# Side-chain replacements in a minibinder against a UspA domain-containing protein

The target was a UspA domain-containing protein from unclassified Candidatus Epulonipiscium.

Target sequence: MKKVLVCITIQQNSKRLMDKGKEVATEFGAELHVLHIRMGATIFDTPTSHQLFEELFAYGSEIGGEVHFLCSSNVTKTISDFIKENKISHLVVGSTSQNASTVLEELQRKIKSLDEIIVVERAKV

Starting minibinder: MSRREYRESIRLIRKAIRRFRNNPDAVRRLRKMLRLVIKGGRKGHSFEAVMMLLDIIVQDAEAAEQ

Predicted structure:
């Protein structure tokens, strides 16, 4: 059974990530999973971030996804553990800052069980 | 989520709807949330994601009472 994981931040462009995840899930008849990880060391709580979380939860649910929330200080480990525990086959992530491309490289190195990692570029479909 | 967590989610959302019945924005958001959770069923969203969403809506509704 194929399973697609979309890792999102609480940003407006995360709907594009979920759309890509839905496309992949439809292609393989796969489950769609959406994961948000809240960082413990950084404060991102604002009134707009609350509204956006609600919108993204609703959107993820409406397109048939299962929405998951975890708290972690180690994003790479948390994603890796989720992938292994849930037998994720396809990972969808967004293009990111320099720090997040380090995370992508570490994930590619640590997780050999993935069929594919799909990177969605900013300002592209 | 477990059967118990699913039942608790539904119970807590409905309780919040009654608690904030005089806040149309809160009721609208909670009813939408309730629909999404029921549609997802037991094997849908994680309990943690549902509780986070409920907390967000409740915090906003409580702030409006200040």

Every structure and binding effect described here was predicted by computation, and none was measured.

1. L36A, in the binder's second helix, was predicted to be neutral, and the starting design remained the reference. Leucine had rested against target A58 and S61, whereas alanine touched target F57, as binder M33 and V37 now did too. Other contacts shifted in both directions, so a small rearrangement may have offset the lost bulk.

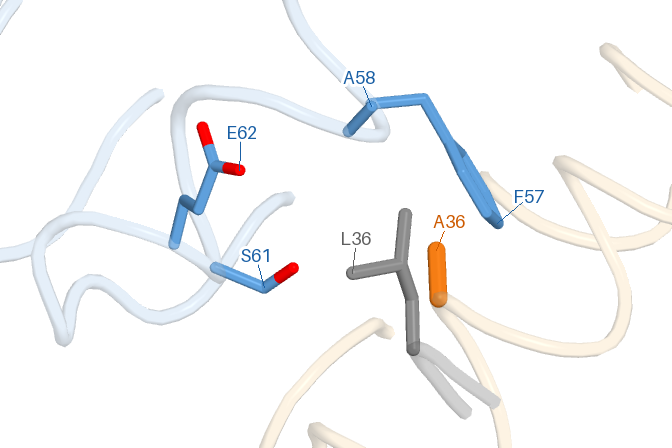
L36A with target F57, A58, S61 and E62, showing the old side chain in gray, the new one in orange and target residues in blue. These views use one predicted model apiece and draw its polar contacts as dashes; the discussion ignores those that don't recur across predictions.

2. A49V, in the binder's third helix, was predicted to be severely damaging. Valine kept alanine's contacts with target F57, V67 and H68 and added F69, so lost contacts did not explain the result. A branched side chain may have crowded this spot between the target's helix and strand.

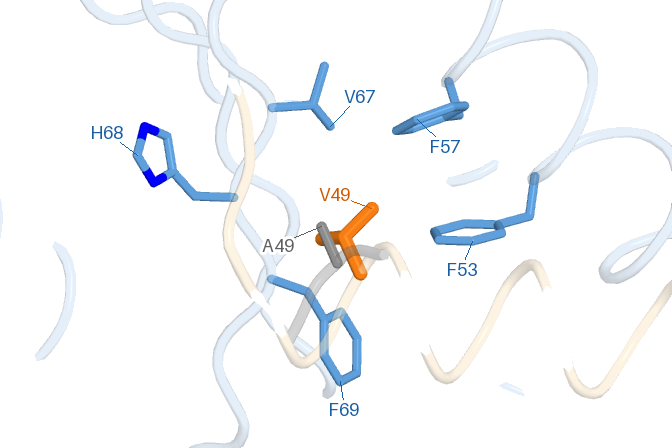
A49V with target F53, F57, V67, H68 and F69.

3. L53V, a turn further along that helix, left predicted affinity essentially unchanged. Valine lay against target F53, E54 and F57 just as leucine had, and neighbouring binder V50 also reached F57. A shorter nonpolar side chain apparently covered this patch adequately.

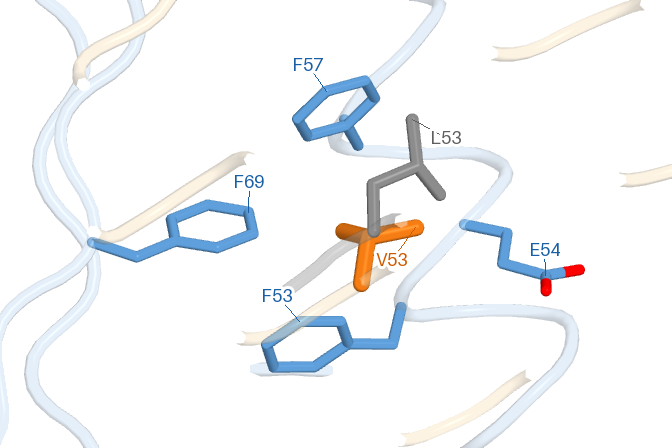
L53V with target F53, E54, F57 and F69.

4. L36I was predicted to be beneficial and became the reference. Isoleucine retained leucine's contacts with target A58 and S61 and added F57, which binder V50 also met. Binder H45 exchanged its hydrogen bond to target S61 for one to the F57 backbone, while binder I57 lost touch with target E54. Branching nearer the backbone may have fitted the target helix better at the same side-chain size.

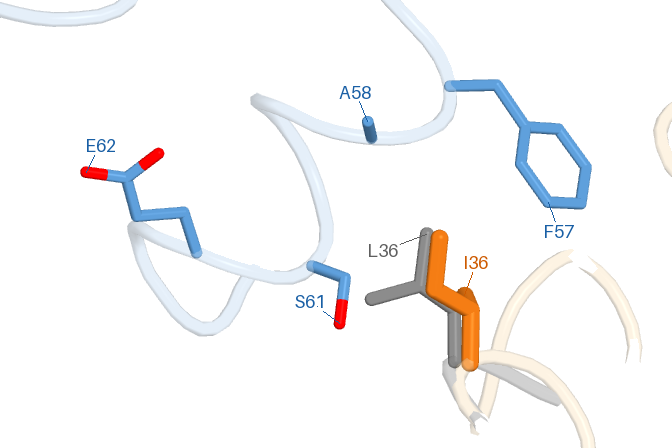
L36I with target F57, A58, S61 and E62.

5. With H45F, in the loop between the binder's second and third helices, predicted affinity rose, and this design became the reference, carrying L36I/H45F. Histidine had contacted target F57, G60, S61 and V67 and hydrogen-bonded to the backbones of F57 and V67. Phenylalanine gave up those bonds but stayed against F57, S61 and V67, suggesting that a nonpolar ring suited this largely hydrophobic site. Elsewhere, binder I57 regained target E54, while binder I36 and V50 lost F57.

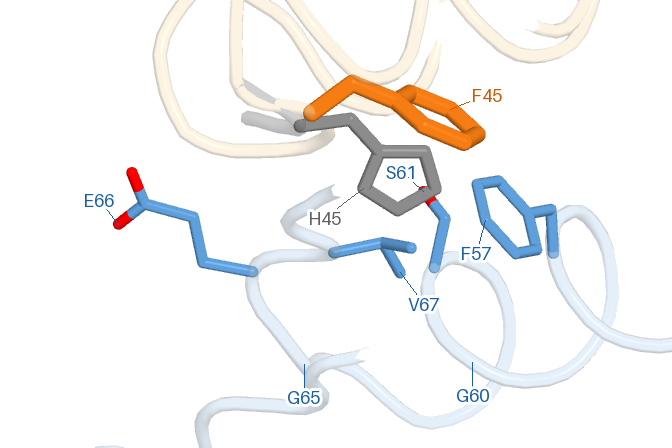
H45F with target F57, G60, S61, G65, E66 and V67.

6. F45D was predicted to be strongly deleterious. Aspartate still touched target F57 and V67 and formed hydrogen bonds to S61 and the V67 backbone, although binder G44 lost its own backbone bond to V67. The new polar contacts probably could not repay the cost of removing the ring and partly burying a charge.

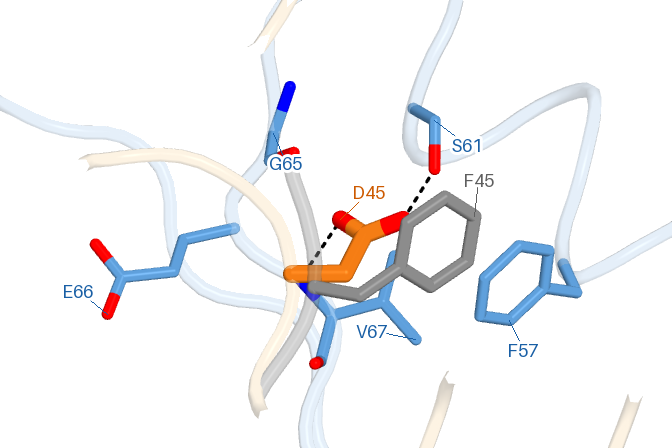
F45D with target F57, S61, G65, E66 and V67.

7. Predicted affinity fell sharply with R29N, in the binder's second helix. Arginine had formed a salt bridge with target E54, which the short, uncharged asparagine could not reproduce. The variant could not be placed reliably on the target, so the importance of that charge pair was an inference.

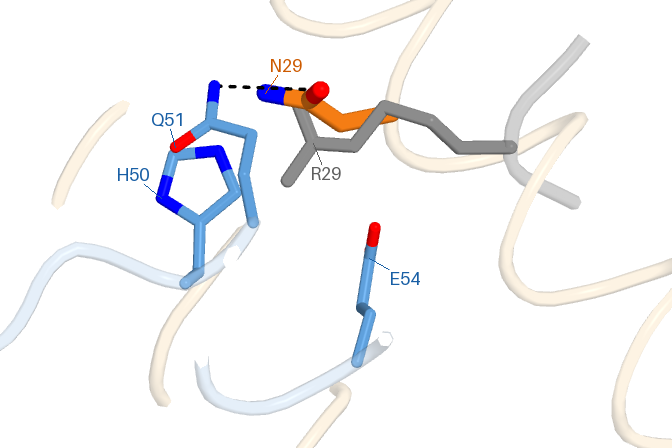
R29N with target H50, Q51 and E54.

8. F45Y was predicted to be tolerated, and phenylalanine stayed in the reference. Tyrosine kept the ring's contacts with target F57, S61 and V67 and added a hydrogen bond to the A58 backbone, while binder A49 lost contact with target H68. The aromatic ring seemed to matter more than the added hydroxyl.

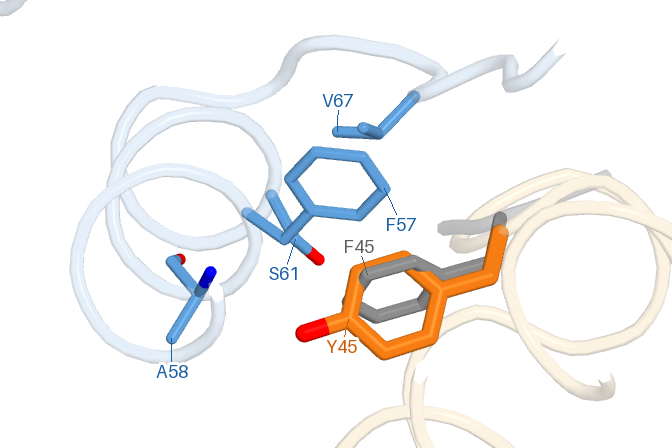
F45Y with target F57, A58, S61 and V67.

9. I56W, in the binder's third helix, was predicted to be very harmful. Tryptophan touched target H50 and F53, as isoleucine had, and extended to R38, but binder M52 lost its contact with F53. The bulky indole may have disturbed the neighbouring packing more than its extra reach was worth.

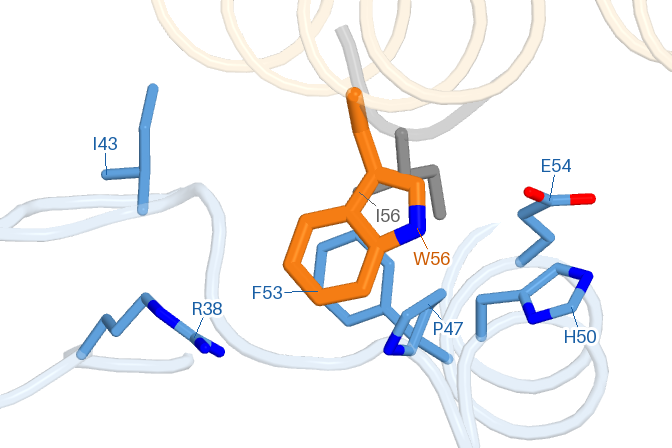
I56W with target R38, I43, P47, H50, F53 and E54.

10. D60E, further along the same helix, brought a large fall in predicted affinity. Glutamate preserved aspartate's hydrogen bond to target H50 and also leaned against that residue, so the contacts offered no clear explanation. The longer, more flexible side chain may have held the bond in a less favorable geometry.

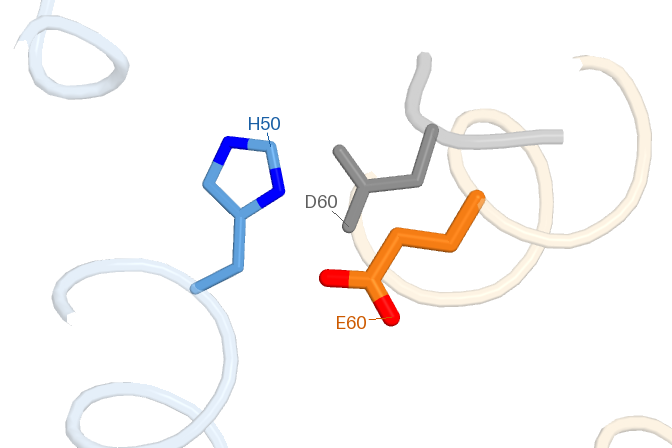
D60E with target H50.

11. I56M was predicted to be harmless but offered no gain. Methionine maintained isoleucine's contacts with target H50 and F53 and also reached E54. Unlike tryptophan, this slender, flexible side chain could presumably adapt to the available space.

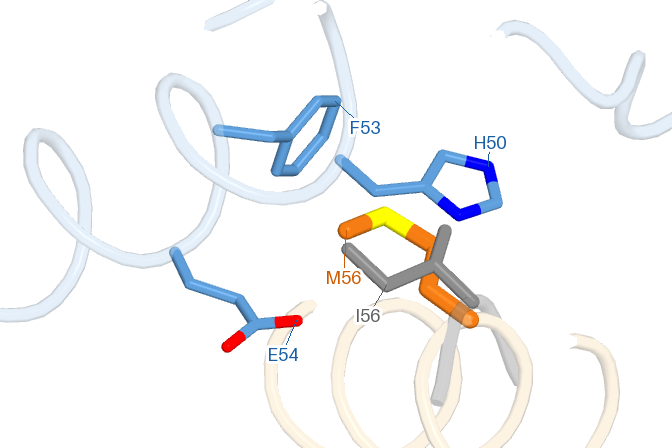
I56M with target H50, F53 and E54.

12. For E48D, early in the binder's third helix, the predicted effect was neutral. Glutamate had lain against target F69, whereas the shorter aspartate only grazed F69 and L70. That contact therefore seemed to contribute little.

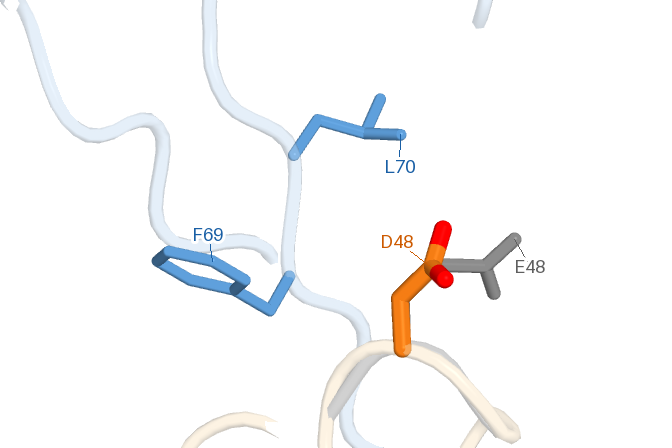
E48D with target F69 and L70.

13. F45E was predicted to be highly damaging. Of the ring's packing against target F57, S61 and V67, glutamate kept only that with F57, although it hydrogen-bonded to S61. Together with step 6, this suggested that the site disfavored an acidic side chain of either length, even when a hydrogen-bond partner was available.

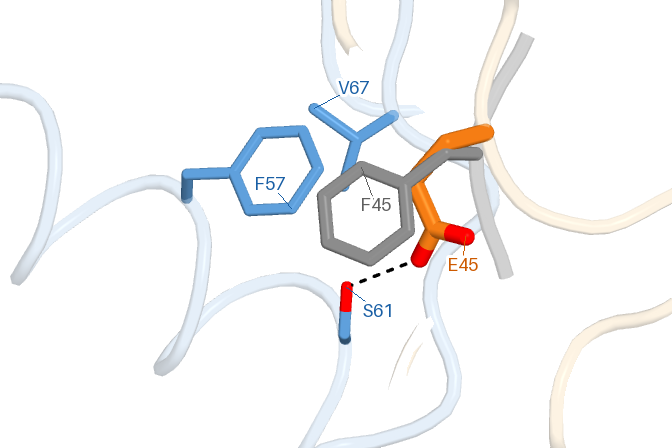
F45E with target F57, S61 and V67.

14. D60N lowered predicted affinity greatly. Asparagine still hydrogen-bonded to target H50, while binder L53 lost contact with target F57. The amide resembles aspartate in size but lacks its charge, and glutamate in step 10 had the charge but greater length. The position thus appeared to need both a negative charge and a short reach.

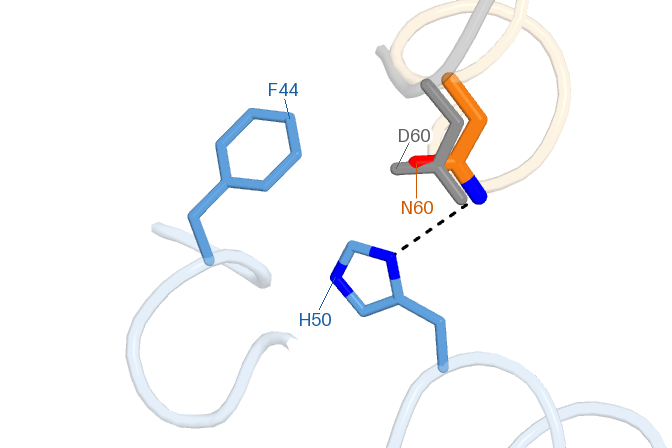
D60N with target F44 and H50.

15. L53K was predicted to be severely deleterious. Leucine had sat against target F53, E54 and F57, and with lysine no dependable binding arrangement emerged. Since valine had been accepted here, the likely cause was a charge placed against the target's aromatic rings, despite the nearby acidic E54.

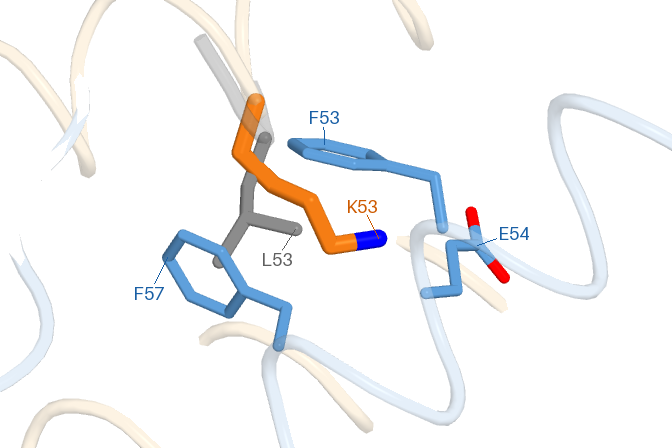
L53K with target F53, E54 and F57.

16. Predicted affinity held steady with M52Q, in the binder's third helix. Glutamine, similar in length to methionine, lay against the same target residues, F53 and F69. Its methylene groups may have supplied the packing while its amide remained accessible to water.

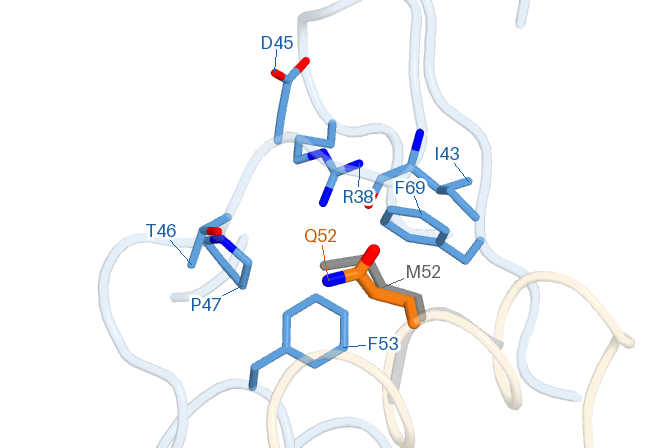
M52Q with target R38, I43, D45, T46, P47, F53 and F69.

17. S46D, in the binder's loop, was predicted to be tolerated. The backbone hydrogen bond to target V67 persisted, aspartate added packing and a hydrogen bond with target H68, and binder A49 gained contact with V67. These additions brought no clear predicted advantage, consistent with the position acting mainly through its backbone.

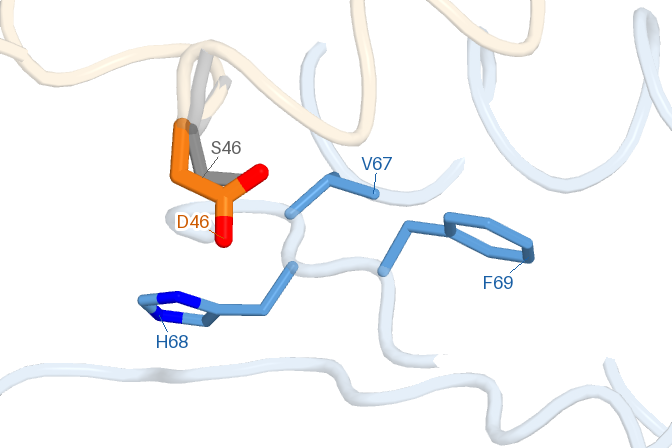
S46D with target V67, H68 and F69.

18. D55N, in the binder's third helix, was predicted to be neutral. Aspartate had made no persistent contact with the target, while asparagine touched I43 in a target loop. Removing the charge probably mattered little because the position lay at the margin of the interface.

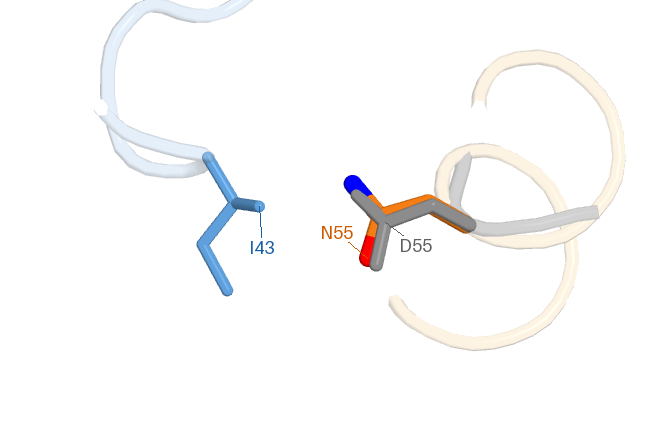
D55N with target I43.

The best design overall was the reference established in step 5, carrying L36I/H45F. Its predicted affinity was far higher than that of the starting design, and its interface was modelled with confidence.

Final minibinder: MSRREYRESIRLIRKAIRRFRNNPDAVRRLRKMLRIVIKGGRKGFSFEAVMMLLDIIVQDAEAAEQ

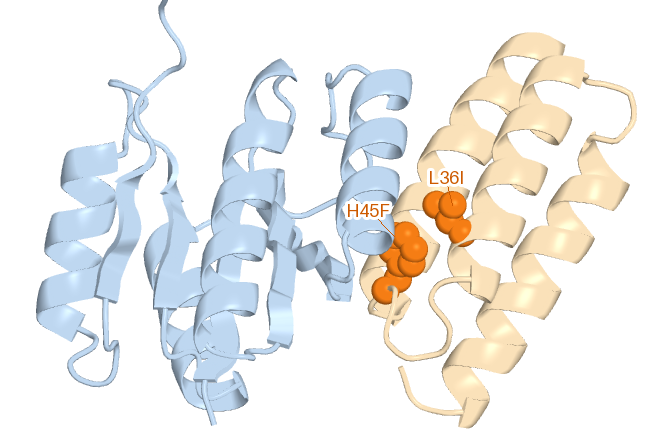
The whole final complex, with the target in pale blue, the binder in pale orange and the side chains that differ from the start as orange spheres.

The predictions favored a binder that covered the nonpolar surface formed by target F53 and F57, on a helix, and V67 and F69, on the adjacent strand. Binder position 45 did best with phenylalanine or tyrosine against target F57, S61 and V67, and position 36 with isoleucine beside target A58. Along the binder's third helix, the preferred side chains were a small alanine at 49, leucine or valine at 53, and isoleucine or methionine at 56. Binder positions 46, 48, 52 and 55 each accepted the replacement tried.

Around this core, the predictions favored arginine at binder position 29 paired with target E54, and specifically aspartate at 60 facing target H50. The final model also joined the backbones of binder G44 and S46 to target V67 by hydrogen bonds. The changes to avoid in the binder were an acid at 45, lysine at 53, valine at 49, tryptophan at 56, asparagine at 29, and either lengthening or neutralizing D60. Added contacts alone did not raise predicted affinity, which appeared to depend on matching the size and charge of each side chain to its site.